Designing a minibinder against an SIS domain protein

A tyrosine near the end of a target helix marks this site, with hydrophobic neighbours along the helix and lysines just beyond it. The target is an SIS domain-containing protein from unclassified Elusimicrobiota, possibly one domain of a larger chain. All structures and binding outcomes here come from computation, and none has been measured.

Target sequence: MEEAQRTGRFVWVCGNGGSAATSAHVGCDFGKTAAKAGAKPLKAVSLSDNTAFMTAVGNDLSFEETFSRQLENVVAAGDVVVLITGSGNSPNLLKAAKLSRGRGAKVIGLLGFDGGRLKAMCDESLLIPSDQYGVIEDMHMSVAHILTFYLKQKKT

Starting binder, 77 residues: SLEGLDFIEQVLQIMKDFLKNNKATDEELKALKADILGVVVVMKKKIEVYSPKQQKMIRESVLKLIKRGFEYLFKNN

Backbone model:
């Protein structure tokens, strides 16, 4: 029964602050905007979007568990987890990375500065070595748009 | 090899390779090229204020993610 809930591969997207907005945009672009006649969209979900879950965990447990508690219920081997951050040191993303790799998911980091502690936990990463969040966030979203343009042209 | 191409052409070449492997037509590739060129030119301009070393690191990271990220994100869907 529970194994049937995990049919198909998912892309889970997580970010804080401005990167939460990026996470939501990526989820929308990969799931909806990339779709067109003949195109196959990704199963992409932003975990930054569930404010009830985020605030409940932050209030009742800890903010560092806000993504790992969501991922614990849903992440499966072969899934992709995209973690979006400037610093690379946010505790809730570090916990998300650790849980996700332990469950056999691939972790992709969209990073800034020096990549922080998260860089070593990613299977692949985009590193924007800048100290300006605006530049970091613009570059992260630009790469996401490039991927979305590909999805709009991809055929099954 | 991607070495020796400028950044814009390197990004476009990676995308062309993925699209041809997914049966894209030449005309679909032309439309994609126009869309990507605008984004990549802006990306290149945004990083011009950084040192040549930082610019190289950013370009390498973008190319690596585009190539490897496609394999992880899209190959199995």
């Amino acid at each position: 029964m529970e194994e049937a809930q995990r049919t198909g591969r998912f892309v889970w997207v997580c970010g804080n602050g401005g990167s939460a907005a990026t996470s939501a945009h990526v989820g929308c672009d990969f799931g909806k905007t990339a779709a067109k006649a003949g195109a196959k969209p990704l199963k992409a979900v932003s975990l930054s979007d569930n404010t009830a879950f985020m605030t409940a965990v932050g209030n009742d447990l800890s903010f560092e568990e806000t993504f790992s508690r969501q991922l614990e219920n849903v992440v499966a081997a072969g899934d992709v987890v995209v973690l979006i951050t400037g610093s690379g040191n946010s505790p809730n993303l570090l916990k998300a990375a650790k849980l996700s790799r332990g469950r056999g998911a691939k972790v992709i980091g969209l990073l800034g500065f020096d990549g922080g502690r998260l860089k070593a936990m990613c299977d692949e990463s985009l590193l924007i070595p800048s100290d300006q969040y605006g530049v970091i966030e613009d570059m992260h979203m630009s790469v996401a748009h490039i991927l979305t343009f590909y999805l709009k042209q991809k055929k099954t | 090899s991607l070495e020796g191409l400028d950044f814009i052409e390197q990004v476009l070449q990676i995308m062309k390779d993925f699209l041809k492997n997914n049966k894209a037509t030449d005309e679909e590739l032309k439309a994609l090229k126009a869309d990507i060129l605008g984004v990549v030119v802006v990306m290149k301009k945004k990083i011009e204020v950084y040192s040549p070393k930082q610019q190289k690191m950013i370009r390498e990271s973008v190319l690596k993610l585009i190539k490897r990220g496609f394999e992880y994100l899209f190959k199995n869907n």

That tyrosine is the target's Tyr150, and the binder meets the surface around it with three helices. Each round makes one or more replacements in the incumbent, the best design so far, and compares the variant with it.

1. Does Glu28Tyr undermine what the starting design already does well? No, it is predicted to keep pace. Glu28, in the binder's second helix, forms a salt bridge with the target's Lys155, whereas the tyrosine lies against the target's Gln153 and Lys154. Elsewhere, binder Asp35 gains a hydrogen bond to Gln153 and binder Asn22 loses one to Tyr150. New packing may roughly repay the lost charge pair. The incumbent stays.

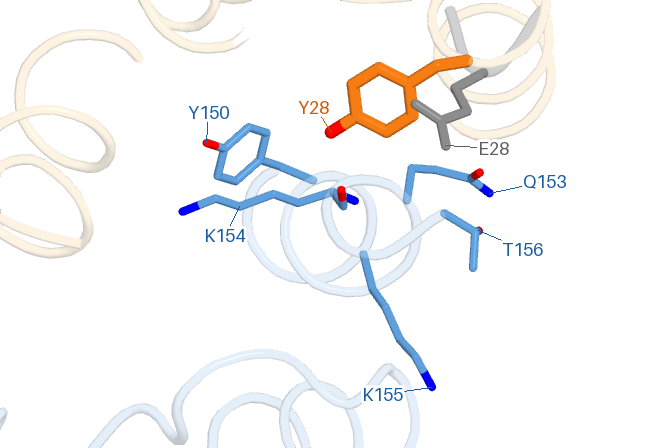
Glu28Tyr beside the target's Gln153, Lys154 and Lys155, with the old side chain in gray, the new one in orange and target residues in blue. Throughout, dashed lines are the polar contacts of just the one model drawn; some don't hold up in repeat predictions, and the text doesn't count them.

2. After Leu32Glu, does the binder attach better than before? No, about as before, by prediction. Leu32, also in the second helix, rests on the target's Phe149 and Gln153. Glutamate gives up Phe149 but hydrogen-bonds to Gln153, while binder Ile36 comes into contact with Phe149 and Tyr150. This spot seems to accept a polar side chain, perhaps because a neighbour covers the aromatic surface. The replacement is not kept.

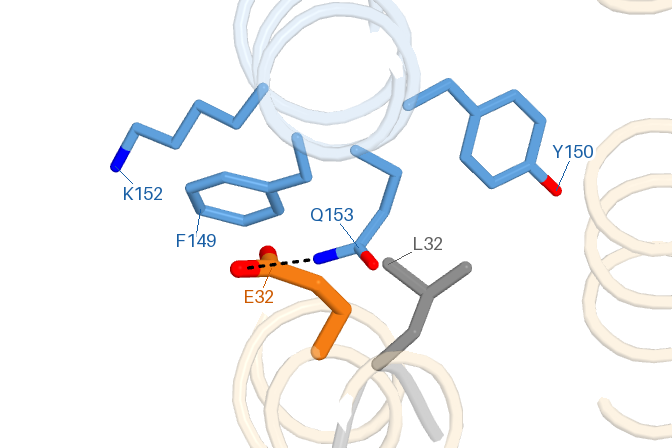
Leu32Glu with the target's Phe149, Tyr150, Lys152 and Gln153.

3. Is the Leu19Val variant worse at binding than the incumbent? Yes, it is predicted to be worse. Leu19 reaches from the first helix to the target's Tyr150 and Gln153. Valine is shorter and branches close to the backbone, so it may fall short of them and favor the helix less. That is an inference, since the variant cannot be placed reliably on the target. Leucine remains.

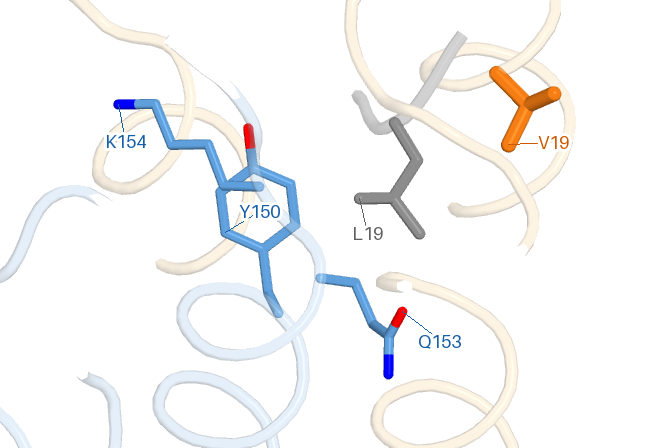
Leu19Val, laid onto the earlier design's pose, near the target's Tyr150, Gln153 and Lys154.

4. What does Asp35Met do to affinity for the target? It reduces the computed affinity. Asp35 sits in the second helix against the target's Phe149. A hydrophobic methionine might seem a natural partner for that ring, yet the modelled complex becomes too uncertain to read contacts from. Possibly the small, charged aspartate better suits a spot that also has polar target residues nearby. It is retained.

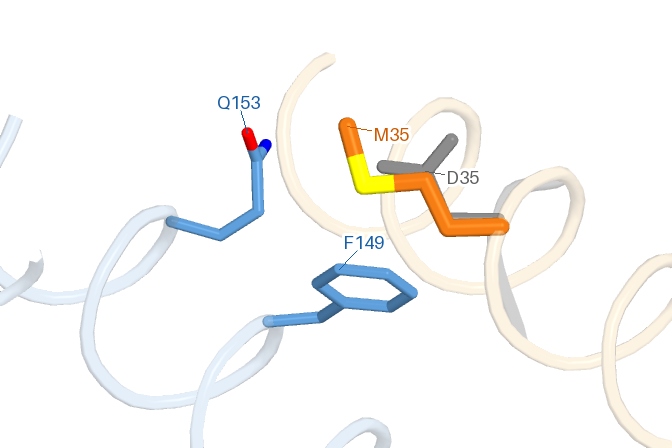
Asp35Met beside the target's Phe149 and Gln153.

5. Does Val39Ala/Tyr72Lys undermine the incumbent's hold on the target? Yes, the prediction is that it does, and no dependable binding arrangement emerges. Val39, in the second helix, touches the target's Ser142, Ile146 and Phe149. Tyr72, in the third, lies across the target's strand residues Lys106, Ile108 and Glu124. Alanine offers less hydrophobic surface, and lysine removes a flat ring while bringing positive charge near Lys106. Either could be responsible, and both are dropped.

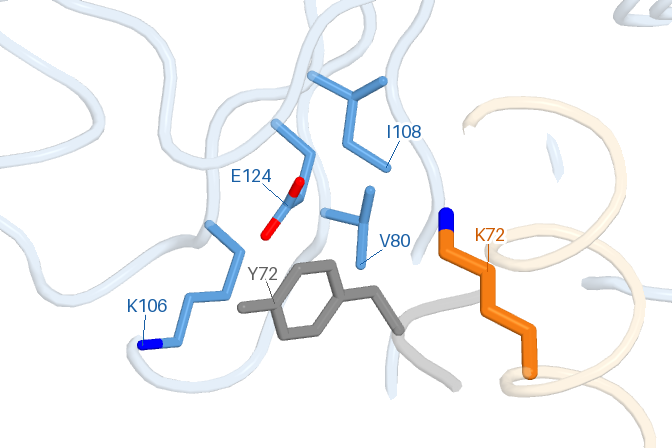
Tyr72Lys, laid onto the earlier design's pose, with the target's Val80, Lys106, Ile108 and Glu124.

6. With Ile66Trp, does the binder attach any better? No, it is expected to attach less well. Ile66, in the third helix, meets the target's Ile146 in the hydrophobic middle of the site. Tryptophan is hydrophobic too, but its large, rigid ring system may not fit between the helices. With no trustworthy model of the variant bound, crowding is only a plausible explanation. Isoleucine stays.

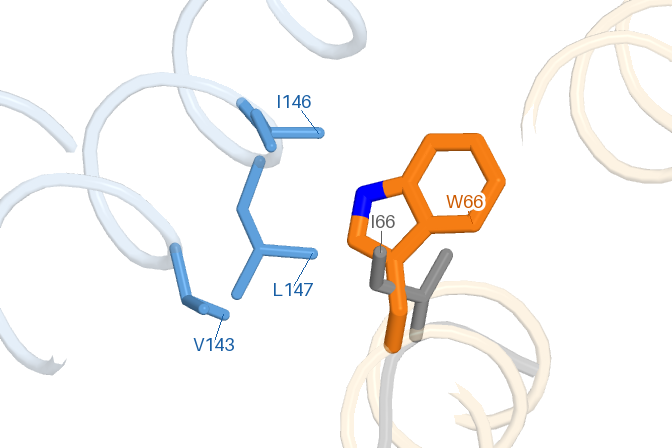
Ile66Trp, laid onto the earlier design's pose, near the target's Val143, Ile146 and Leu147.

7. Is Asp35His/Phe74Met a poorer binder than the incumbent? Yes, it is computed to be poorer, and its position on the target is unresolved. Phe74, late in the third helix, nestles among the target's Leu42, Leu147, Tyr150 and Leu151, and methionine is a more flexible filler for that space. Histidine removes the negative charge beside the target's Phe149. Since replacing Asp35 alone hurts in round 4, the loss cannot be pinned on position 74. Neither replacement goes forward.

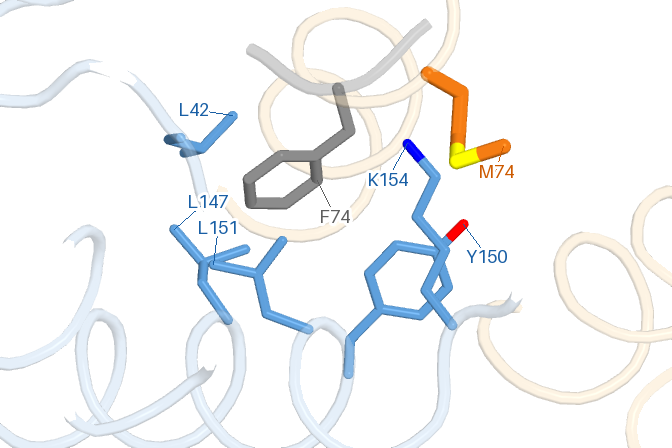
Phe74Met, laid onto the earlier design's pose, among the target's Leu42, Leu147, Tyr150 and Leu151.

8. What does Met15Phe do to affinity? It leaves the predicted affinity about where it is. Methionine at this first-helix position lies against the target's Ile146 and Tyr150, and phenylalanine touches the same residues. Either hydrophobic side chain appears able to cover the patch, with no evident reward for a ring. The incumbent keeps methionine.

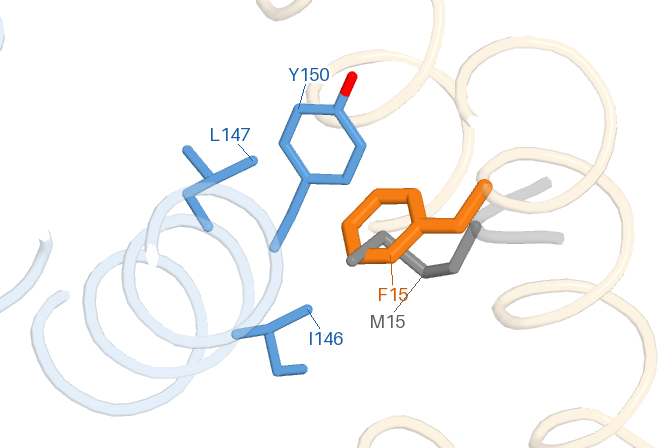
Met15Phe with the target's Ile146, Leu147 and Tyr150.

9. Does Phe18Arg undercut what the incumbent does well? No, it builds on it, with a large predicted gain. Both side chains lie against the target's Tyr150 from the first helix. Arginine can rest its flat, charged end on an aromatic ring while tolerating water, which may suit this position. Elsewhere, binder Asn22 gains a hydrogen bond to the target's Thr156 and binder Ile36 reaches Phe149, although binder Phe74 loses its backbone hydrogen bond to Lys154. These shifts do not fully explain so large a gain. The variant becomes the incumbent.

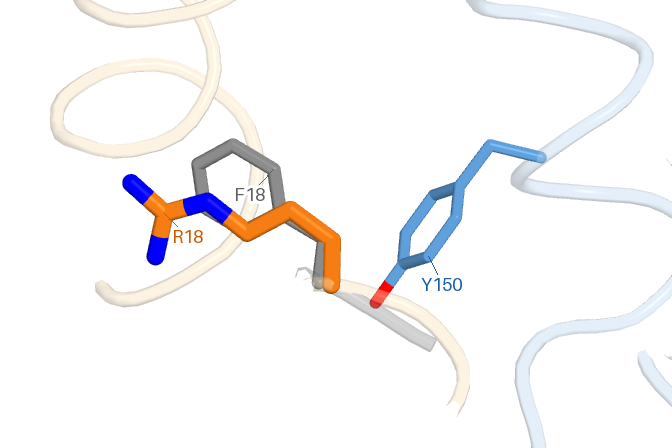
Phe18Arg beside the target's Tyr150.

10. After Leu19Met/Asp35Asn/Val39Leu/Leu65Ala, does the binder attach better? No, less well, according to the prediction. Met19 preserves leucine's contacts, and Ala65 in the third helix still touches the target's Leu126, though with a much smaller side chain. Neutral Asn35 stays on Phe149 but loses the salt bridge that Asp35 makes with the target's Lys152 in this incumbent. Leu39 leaves the target's Ser142 and Ile146 for His145, keeping Phe149. The lost charge pair and altered packing are plausible causes, but cannot be separated. The set is discarded.

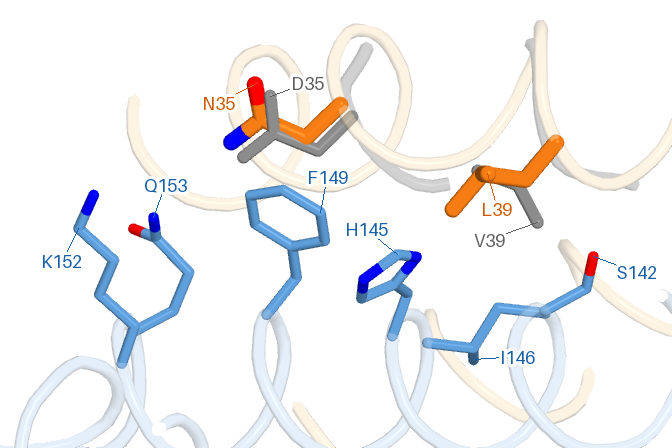
Val39Leu and Asp35Asn with the target's Ser142, His145, Ile146, Phe149 and Lys152.

11. Is the Ala24Val variant worse at binding? Yes, its modelled binding is worse. Ala24, in the loop after the first helix, only grazes the target's Lys155, and valine only grazes Gln153. Other contacts shift in both directions, with binder Leu19 leaving Gln153 and binder Asn22 losing its hydrogen bond to Thr156. A branched side chain may disturb the loop that positions the neighbouring helices. Alanine is kept.

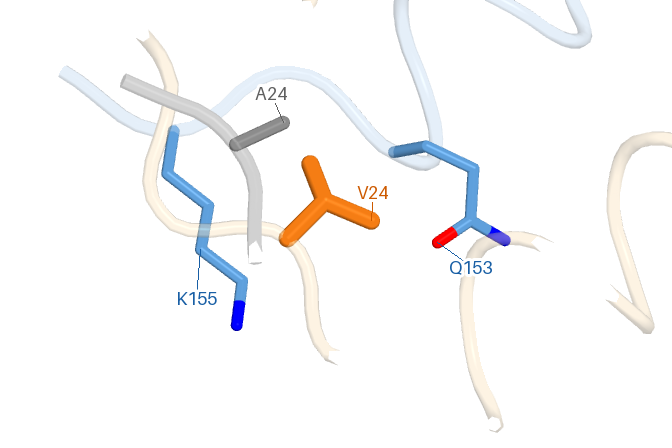
Ala24Val near the target's Gln153 and Lys155.

12. How does Gln54Arg affect affinity? It lowers the predicted affinity. Gln54, early in the third helix, hydrogen-bonds to the backbone of the target's Pro129. Arginine merely leans on that proline, and binder Ile58 loses contact with the target's Ile128. The likely cost is a hydrogen bond given up while the new charge finds no partner. The incumbent is unchanged.

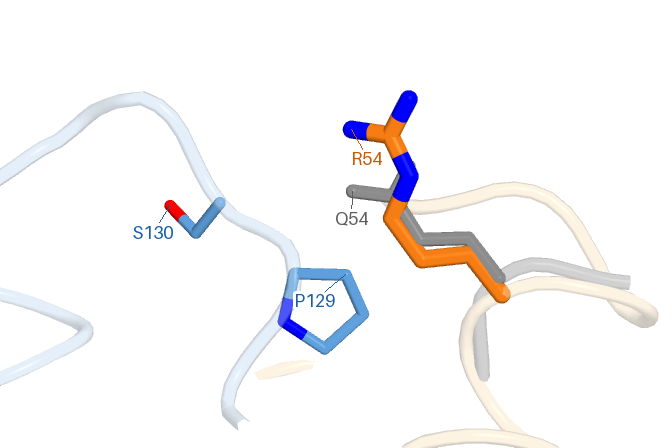
Gln54Arg beside the target's Pro129 and Ser130.

13. Does Asn22Asp/Glu28Asp/Tyr50Glu/Leu73Ile undermine the incumbent? No, it is predicted to improve on it. Asp22, in the first helix, hydrogen-bonds to the target's Tyr150 and Thr156, where asparagine engages Lys154, Lys155 and Thr156. Asp28 preserves the salt bridge to Lys155. In the binder loop, Glu50 gives up tyrosine's contact with the target's Val135 but hydrogen-bonds to Gln132 as well as Ser130. Ile73, in the third helix, trades the target's Val80 for Leu42 while keeping the target's Val11 and Ile108. Acidic groups plausibly suit these polar edges, but no single replacement can claim the gain. All four are carried forward.

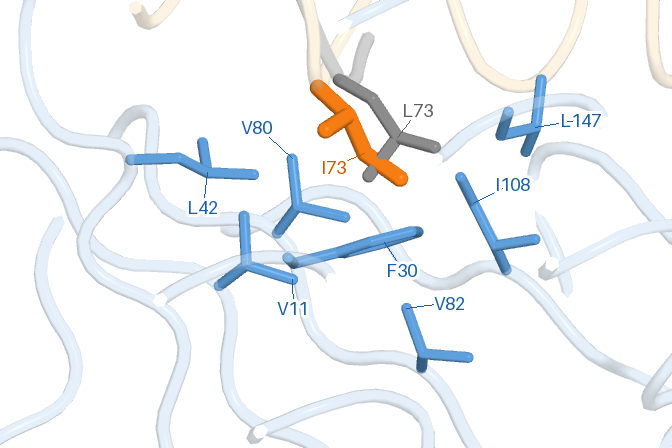
Leu73Ile among the target's Val11, Leu42, Val80 and Ile108.

14. With Gln54Arg made in this new incumbent, does the binder attach better? No, the computed attachment is about as before. Unlike in round 12, arginine keeps the hydrogen bond to the backbone of the target's Pro129 and adds a salt bridge to Asp131. However, binder Glu50 now sits close to that same aspartate, and repulsion may cancel the benefit. The replacement is not adopted.

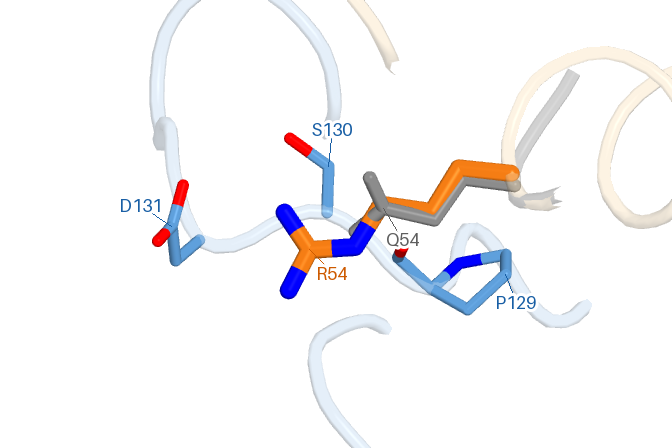
Gln54Arg with the target's Pro129, Ser130 and Asp131.

15. Is Gln54Arg/Phe74Ile worse at binding than the incumbent? No, it is predicted to be better. Arg54 again engages the target's Pro129 and Asp131. Ile74 loses phenylalanine's contact with Leu151 but keeps Leu147, Tyr150 and Lys154. Meanwhile binder Val39, Ile66 and Phe70 gain contacts with the target's Phe149, Ile146 and Val143, respectively. Since Gln54Arg alone is neutral in round 14, the gain points to Phe74Ile, at least alongside Arg54. The smaller side chain may let the helices settle closer to the target. Both replacements enter the incumbent.

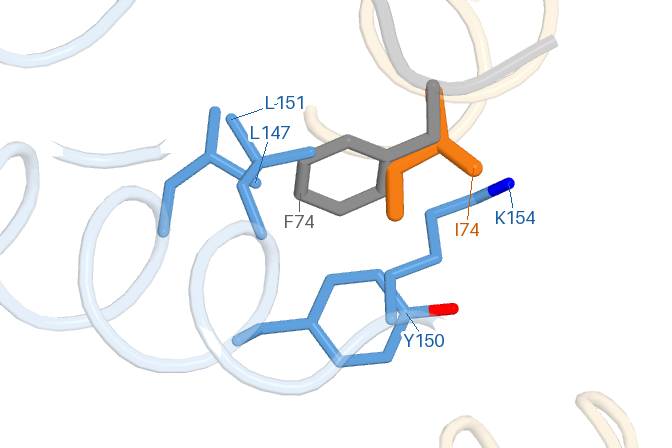
Phe74Ile with the target's Leu147, Tyr150, Leu151 and Lys154.

16. What does Arg54Lys/Lys64Arg do to affinity? It leaves the expected affinity essentially alone. Lys54 rests on the target's Pro129 without arginine's hydrogen bond or its salt bridge to Asp131. At third-helix position 64, either side chain only brushes the target's Glu124. The contacts do not explain why the lost bonds cost so little, though the result cautions against treating Arg54 as essential. The incumbent stands.

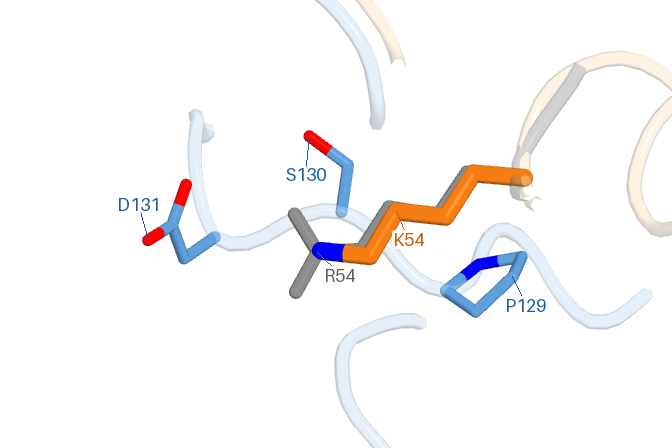
Arg54Lys beside the target's Pro129, Ser130 and Asp131.

The best design overall comes from round 15 and carries Phe18Arg/Asn22Asp/Glu28Asp/Tyr50Glu/Gln54Arg/Leu73Ile/Phe74Ile. It is predicted to bind far better than the starting design, and its interface is modelled with confidence.

Final binder: SLEGLDFIEQVLQIMKDRLKNDKATDEDLKALKADILGVVVVMKKKIEVESPKRQKMIRESVLKLIKRGFEYIIKNN

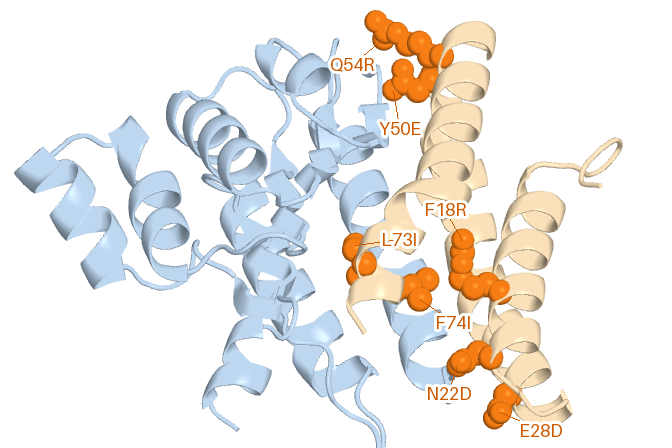
The whole final complex, with the target in pale blue, the binder in pale orange and side chains that differ from the start as orange spheres.

What, then, does this target want from a binder? The predictions favor well-fitted hydrophobic side chains over the target helix running through Met139, Val143, Ile146, Leu147, Phe149 and Tyr150. Binder Met15, Leu19, Val39, Met43, Ile66, Phe70 and Ile74 supply much of that cover, while Leu65, Tyr72 and Ile73 extend it onto the target's strands. Arginine at binder position 18, against Tyr150, gives the clearest single gain.

Around this core, the models favor complementary charges. Binder Asp22, Asp28 and Asp35 pair with the target's Lys154, Lys155 and Lys152, and binder Lys46, Arg54 and Arg68 pair with its Asp138, Asp131 and Glu124, although not every pair is shown to matter. Binder positions 15, 28 and 32 tolerate the alternatives tried. The predictions argue against valine at 19 or 24, tryptophan at 66, giving up the aspartate at 35, and changing Val39 and Tyr72 together to alanine and lysine. They favor arginine at 54 only in company, where it reaches Asp131 and is joined by isoleucine at 74.